Designing a minibinder against a GSKIP domain-containing protein

The surface to be covered lies on a GSKIP domain-containing protein from Brachycera. It spans the largely hydrophobic face of the helix that ends the chain, an earlier stretch of loop and short helix, and an acidic edge on a helix near the start. The binder is a 64-residue minibinder with three helices and an extended loop between the first two.

Target sequence: MENNVNIHPQDEEIIDWRDEAIAIINDVKPHVSEVFISEKLESNNFHIFLNLRTLENRKCCVKVSGSGFQIAGEEYDTTDALTENPEDVFETPYALLTTISEGYVQSFASKLAERMNALA

Starting binder sequence: SLTIEELAKLIPAALSGKRPAKKSYREVARERVRELVEAFEDSDEETKEKMRGLQEIFEEWLSQ

A model of the two together, with the target as the first chain:
């Protein structure tokens, strides 16, 4: 039985960054005040930008790429804080949020514990 | 032993990597939590059971 593997669009590994961004948003939105795809900054085959507001009401813009997750700006739709320093790139959105938002850490842990206790 | 909530805080901490990853962030997250749970292999059975439960819930979240 054939499947759609034969219609693979490229000869390289390609991530659909809009689909990835939607998945990231769903993973973290319970633990932030808001998060959404930037409509003003360009997305392409290599990256996409997310606007995010923490539970502490801090805003930032996050660059999402094959390299990981990096603070691009300290306001929505900005890239003026981007650096070339690899130490400024996080492996996961969880790592980024843990660094900038204590409220994220508390919300994440409390919801895990709540779910665990509900299963008992 | 630590409470479920105290143990649950270890999961965000275990996910606090800064190096670029070649895997999807969900694959990285699964790996980090698996490593965390393995670090509790010598703990009492109550703690090990709590950590395995937390891992299962987190992995369920990643599947949604």
């Amino acid at each position: 039985m054939e499947n759609n593997v034969n219609i693979h669009p490229q000869d390289e590994e390609i991530i659909d960054w809009r689909d990835e961004a939607i998945a990231i948003i769903n993973d973290v939105k319970p633990h932030v005040s808001e998060v959404f795809i930037s409509e003003k900054l360009e997305s392409n085959n290599f990256h996409i930008f997310l606007n995010l507001r923490t539970l502490e009401n801090r805003k930032c813009c996050v660059k999402v790429s094959g390299s990981g997750f990096q603070i691009a700006g300290e306001e929505y739709d900005t890239t003026d804080a981007l650096t070339e320093n690899p130490e400024d790139v996080f492996e996961t959105p969880y790592a980024l949020l843990t660094t900038i938002s204590e409220g994220y850490v508390q919300s994440f842990a409390s919801k895990l514990a709540e779910r665990m206790n509900a299963l008992a | 032993s630590l409470t479920i909530e105290e143990l649950a805080k270890l999961i965000p901490a275990a996910l606090s990597g800064k190096r670029p990853a070649k895997k999807s962030y969900r694959e990285v997250a699964r790996e980090r939590v698996r490593e965390l749970v393995e670090a509790f292999e010598d703990s009492d059975e109550e703690t090990k059971e709590k950590m395995r439960g937390l891992q299962e819930i987190f992995e369920e979240w990643l599947s949604q």

Nothing here is measured at the bench: the structures are computed, and each effect is judged from a modelled interface. Every candidate is built on the incumbent, the best design so far, and compared with it. Swaps are always in the binder, and they carry forward only when a candidate becomes the incumbent.

The first candidate makes the swap R19G in the binder's loop, where Arg19 only grazes target Val89 and Glu91. It is predicted to strengthen binding greatly and becomes the incumbent. Gly19 forms a backbone-to-backbone hydrogen bond with target Val89, binder Leu15 makes another with target Ala95, and binder Lys18 bonds to the backbone of target Glu87, although binder Glu5 loses its bond to target Ser110. Glycine's flexibility probably lets the loop settle against the target's main chain.

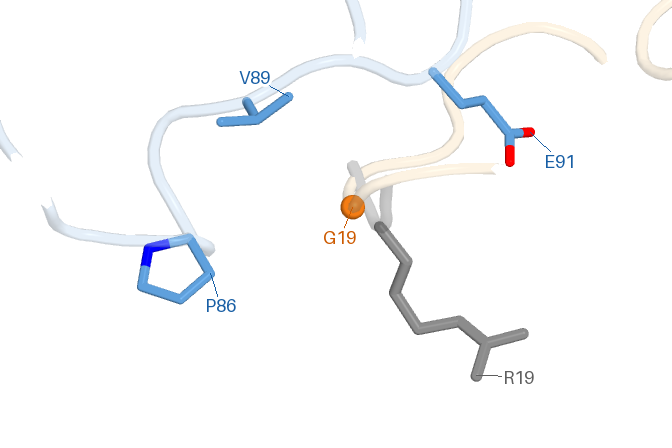
R19G beside target Pro86, Val89 and Glu91, with the old side chain in gray, the new in orange and target residues in blue. Dashes in these pictures mark polar contacts in a single prediction; the description keeps to bonds found in a majority of the models.

Next comes I4V, in the first helix, where Ile4 rests against target Ala113 and Met116. The swap is predicted to be neutral and is not kept. Valine reaches the same partners, so isoleucine's extra carbon seems dispensable.

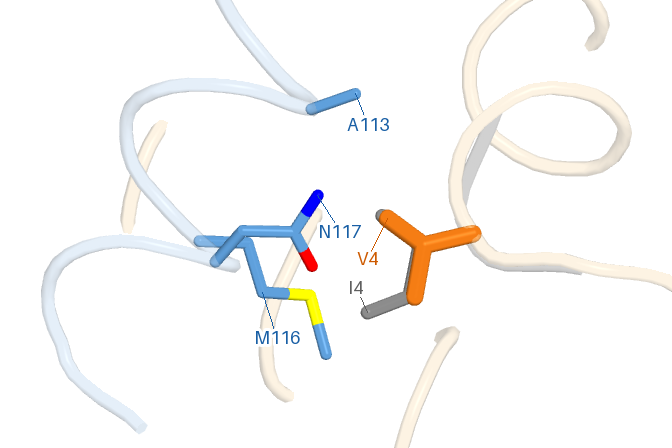
I4V near target Ala113, Met116 and Asn117.

I4V returns with P12A and S43E. Pro12, also in the first helix, touches target Val105 and Phe108, while Ser43 sits in a loop with no lasting hold on the target. This candidate is expected to be a stronger binder, and all three swaps enter the incumbent. Val4 keeps its partners, Ala12 retains only Phe108, and Glu43 stays clear of the interface. Binder Ile11 gains contact with target Phe108 and the Glu5 bond returns, while Lys18 loses its bond. Removing proline may relax the helix, but neither P12A nor S43E is tested alone.

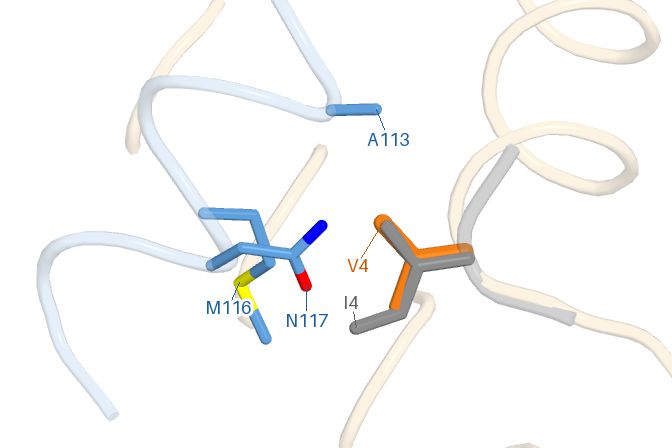
I4V, one of this candidate's swaps, with target Ala113, Met116 and Asn117.

L54D alters the third helix, where Leu54 lies against target Leu112 and Met116. Binding is predicted to weaken sharply. Asp54 still meets Leu112 but loses Met116, and binder Glu5 again lets go of target Ser110. The likely cost is placing a charged group, which needs water or polar partners, against a hydrophobic patch.

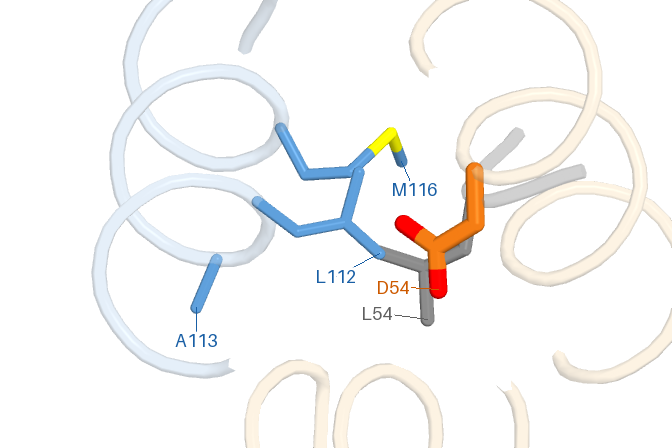
L54D with target Leu112, Ala113 and Met116.

A turn earlier in that helix, K50R replaces a lysine that just brushes target Met116. Predicted binding is essentially unchanged. Arginine makes the same glancing contact, as one might expect when long, positive side chains are exchanged at the rim.

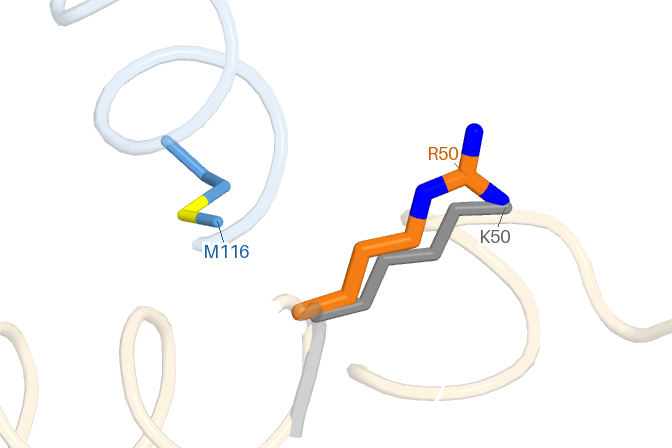
K50R beside target Met116.

Another candidate combines A21D, R32I and K50D. In the binder's loop, Ala21 shares a backbone hydrogen bond with target Ser67; in the second helix, Arg32 forms a salt bridge with target Glu91; and Lys50 skims target Met116. The result is expected to be a much weaker binder. The model cannot place it reliably, so its contacts are unknown. Losing the salt bridge or adding negative charge near an acidic surface could be responsible, but the swaps cannot be separated.

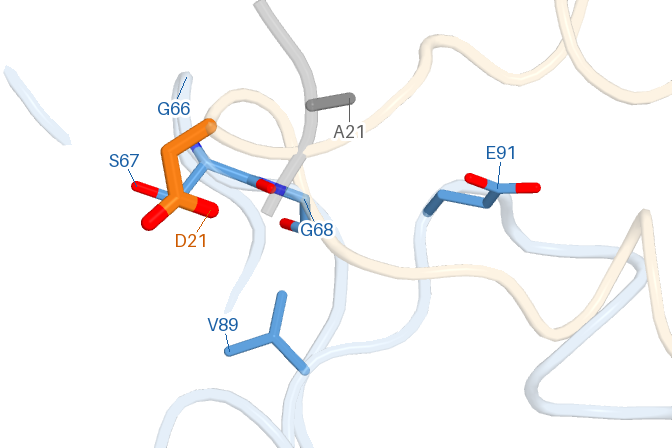
A21D, with the variant laid onto the earlier design's pose, near target Gly66, Ser67, Gly68, Val89 and Glu91.

F58Y adds a hydroxyl to Phe58, a third-helix residue that contacts target Tyr94 and Phe108. This is predicted to be strongly deleterious. Tyr58 keeps Phe108, but both it and binder Leu62 lose Tyr94. The aromatic cluster may have no room or bonding partner for the hydroxyl.

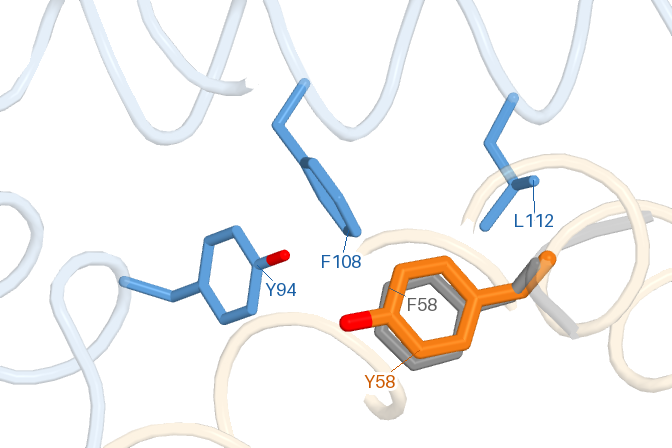
F58Y among target Tyr94, Phe108 and Leu112.

In the second helix, V28I enlarges a valine that leans on target Glu91 and Thr92. The swap is predicted to leave binding much as it is. Isoleucine touches the same residues, and its extra carbon apparently finds little to add.

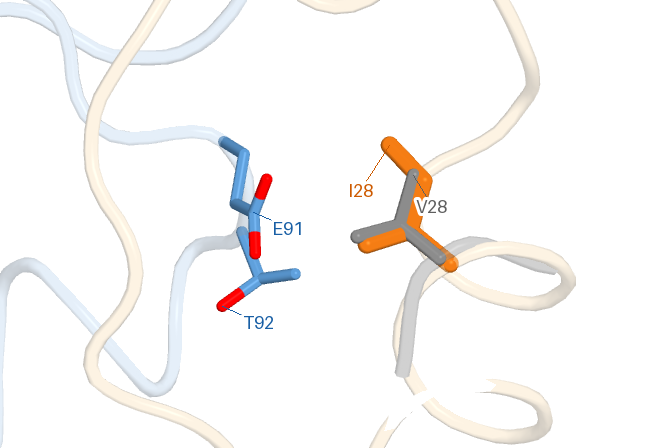
V28I next to target Glu91 and Thr92.

A12V revisits the first helix, where Ala12 touches target Phe108. No real change in binding is predicted. Val12 additionally reaches target Thr98, Val105 and Ala109, but binder Ile11 loses Phe108 and binder Glu5 loses Ser110. The gains and losses may cancel, which is a reason to look beyond the swapped residue.

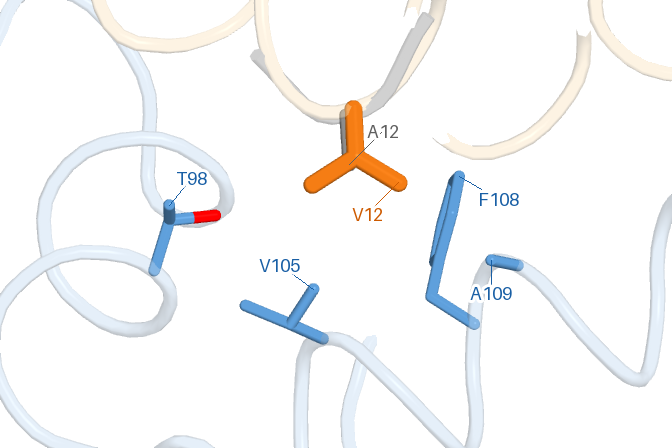
A12V with target Thr98, Val105, Phe108 and Ala109.

A12S puts a small polar group in place of the same alanine beside target Phe108. It is predicted to be neutral, so Ala12 stays. Serine keeps that contact and hydrogen-bonds to target Thr98, a bond that may merely replace one to water.

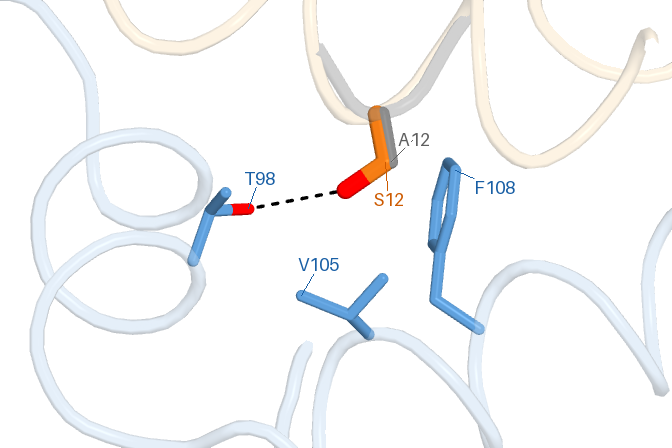
A12S with target Thr98, Val105 and Phe108.

R26Y changes a second-helix arginine that, in the incumbent, forms a salt bridge with target Glu20. A large loss of binding is predicted. Tyr26 hydrogen-bonds to target Asp27 instead, and binder Phe58 loses contact with target Tyr94. A rigid, uncharged ring may suit this acidic edge poorly and disturb the packing nearby.

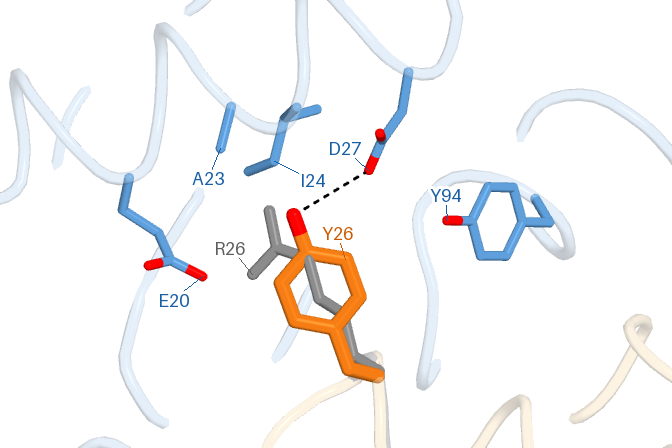
R26Y near target Glu20, Ala23, Ile24, Asp27 and Tyr94.

G17K, V28I and K48R arrive together. Gly17 in the loop has a backbone hydrogen bond with target Glu91, Val28 touches target Glu91 and Thr92, and Lys48 in the third helix has no stable partner on the target. The candidate is expected to bind about as well as the incumbent. Lys17 lies against Glu91 without the backbone bond, which binder Gly19 now supplies, and the other swaps leave their contacts unchanged. Binder Ser16 gains target Thr98 while binder Pro20 loses target Pro86, suggesting a loop that adjusts at little net cost.

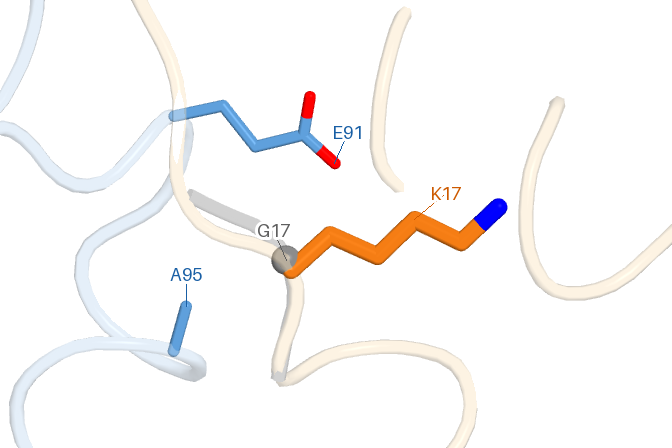
G17K beside target Glu91 and Ala95.

The next swaps are Y25N, K50R and F58I. Tyr25, in the second helix, nestles among target Ile24, Phe69, Thr92, Pro93 and Tyr94 and hydrogen-bonds to target Asp27. Lys50 grazes target Met116, and Phe58 meets target Tyr94 and Phe108. Together the swaps are predicted to weaken binding severely, and the model finds no trustworthy placement. Since K50R alone is neutral, suspicion falls on removing the aromatic rings, though the blame cannot be divided between them.

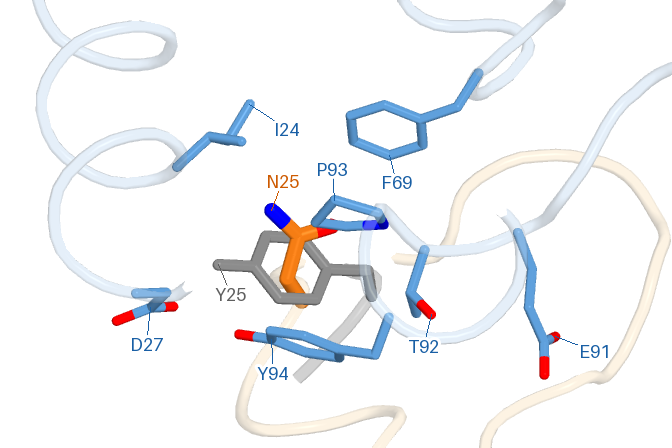
Y25N with target Ile24, Asp27, Phe69, Glu91, Thr92, Pro93 and Tyr94.

G17L, on its own, replaces the loop glycine bonded to the backbone of target Glu91. This is expected to be a weaker binder. Leu17 makes only faint contact with target Phe90, Glu91 and Ala95. The loop's contacts shift much as with G17K, so the lost backbone bond does not explain the difference. Perhaps lysine suits the neighboring glutamate better than leucine does, though lysine was tested only alongside other swaps.

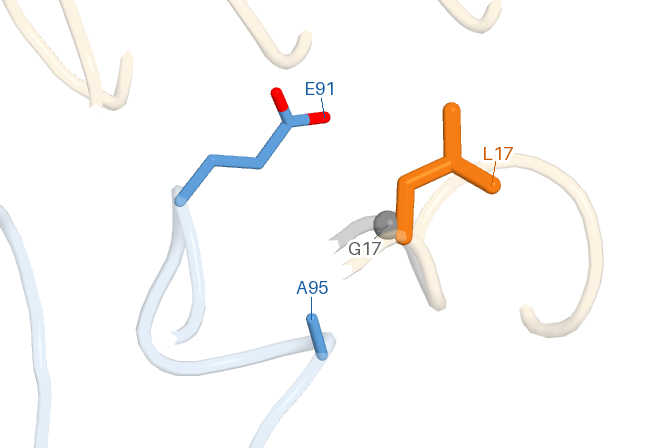
G17L beside target Glu91 and Ala95.

A further candidate carries K18N, P20S and E60V. In the loop, Lys18 rests on target Phe90 and Pro20 on target Pro86, while Glu60 in the third helix pairs with target Arg115. The combination is predicted to be highly deleterious. Asn18 only skims target Glu87, Val89 and Phe90, Ser20 touches target Ser67 instead, and Val60 has no persistent contact. The backbone bond to target Glu91 also passes from binder Gly17 to Gly19. Looser loop packing and the missing salt bridge could each contribute.

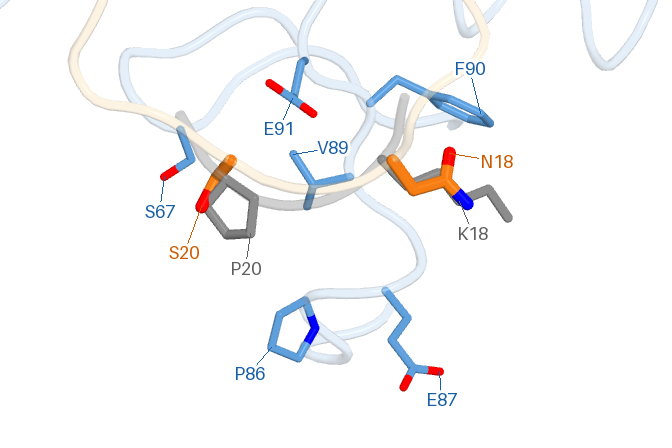
K18N and P20S near target Ser67, Pro86, Glu87, Val89, Phe90 and Glu91.

K9R concerns the first helix, where Lys9 hydrogen-bonds to target Gln106 and lies against target Ala109. The effect is predicted to be neutral. Arginine keeps both contacts and adds a salt bridge to target Glu102, which may be worth little if it is exposed to water.

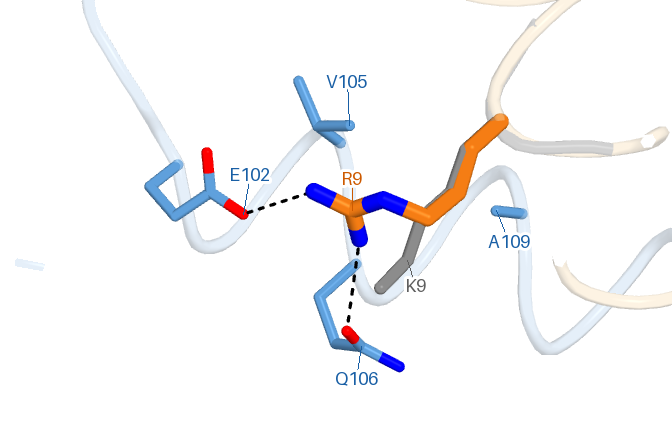
K9R with target Glu102, Val105, Gln106 and Ala109.

E5D, I57V and F58Y share a candidate. Glu5 bonds to target Ser110, Ile57 in the third helix contacts target Leu112, Arg115, Met116 and Leu119, and Phe58 meets target Tyr94 and Phe108. Much weaker binding is predicted. Asp5 merely brushes target Ala113, Val57 no longer reaches Leu119, and Tyr58 trades Tyr94 for Leu112, with binder Leu62 again losing Tyr94. F58Y alone causes a large predicted loss, so the cost of the two shortened side chains remains unclear.

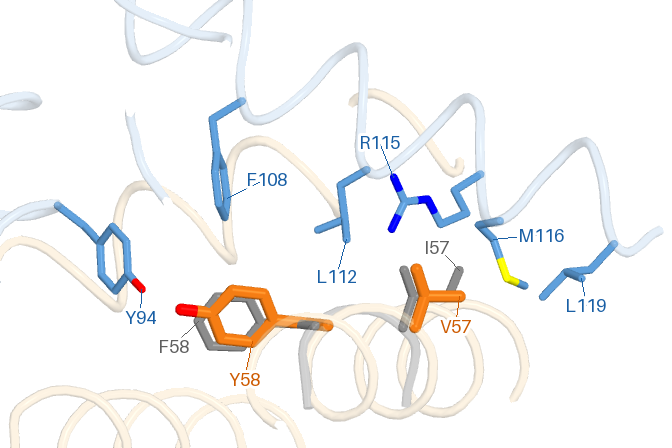
I57V and F58Y with target Tyr94, Phe108, Leu112, Arg115, Met116 and Leu119.

R26K joins V28I and K48R. Arg26 pairs with target Glu20, Val28 touches target Glu91 and Thr92, and Lys48 has no regular target contact. Binding is expected to stay about level. Lys26 gives up the salt bridge and only grazes target Asp27, while the other positions behave as before. That bridge therefore seems dispensable, and tyrosine's penalty here more likely reflects its bulk or lack of charge.

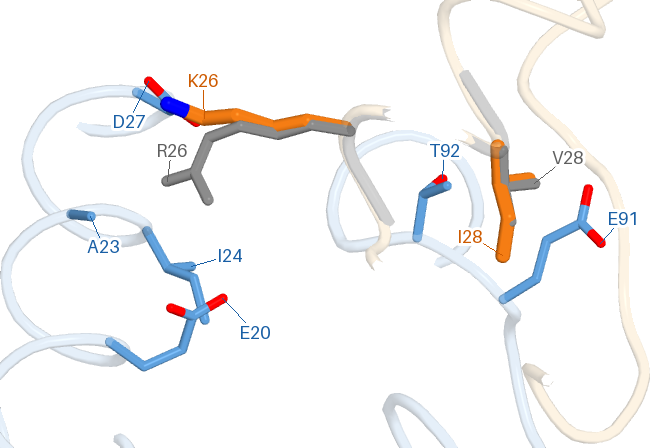
V28I and R26K near target Glu20, Ala23, Ile24, Asp27, Glu91 and Thr92.

The best design overall is the third candidate, carrying I4V, P12A, R19G and S43E. It is predicted to bind far more strongly than the starting design, and its interface is modelled with confidence.

Final binder sequence: SLTVEELAKLIAAALSGKGPAKKSYREVARERVRELVEAFEDEDEETKEKMRGLQEIFEEWLSQ

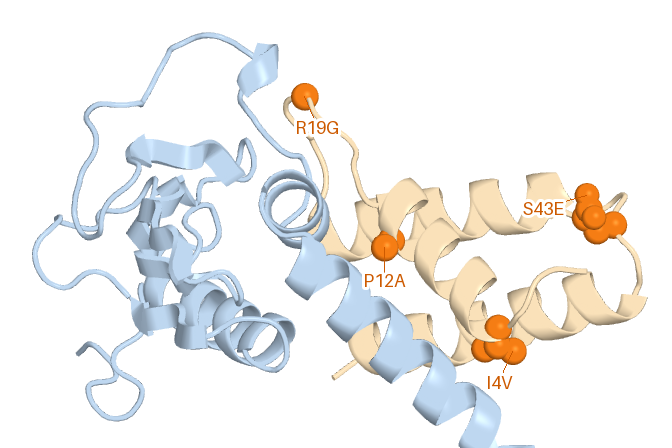
The final complex, with the target in pale blue, the binder in pale orange and side chains that differ from the start as orange spheres.

Against this target, the predictions favor a hydrophobic cover over its Tyr94, Phe108, Leu112 and Met116. Binder Val4, Ala8, Ile11, Leu15, Leu54, Ile57, Phe58, Trp61 and Leu62 provide it, and aspartate at 54 or tyrosine at 58 is strongly disfavored. They also favor a loop that hydrogen-bonds to the target's backbone around Val89 and Glu91, with glycine at binder position 19 and no leucine at 17. Binder position 26 does best with a flexible, positive side chain facing target Glu20 and Asp27, and poorly with tyrosine.

Binder Tyr25, the loop's Lys18, Pro20 and Ala21, and the salt bridges from Arg32 and Glu60 look worth preserving, though each was changed only in combination. There is more freedom elsewhere on the binder: valine or isoleucine at 4 and 28, alanine, serine or valine at 12, and lysine or arginine at 9 and 50. At those positions, an extra modelled contact does not by itself bring stronger predicted binding.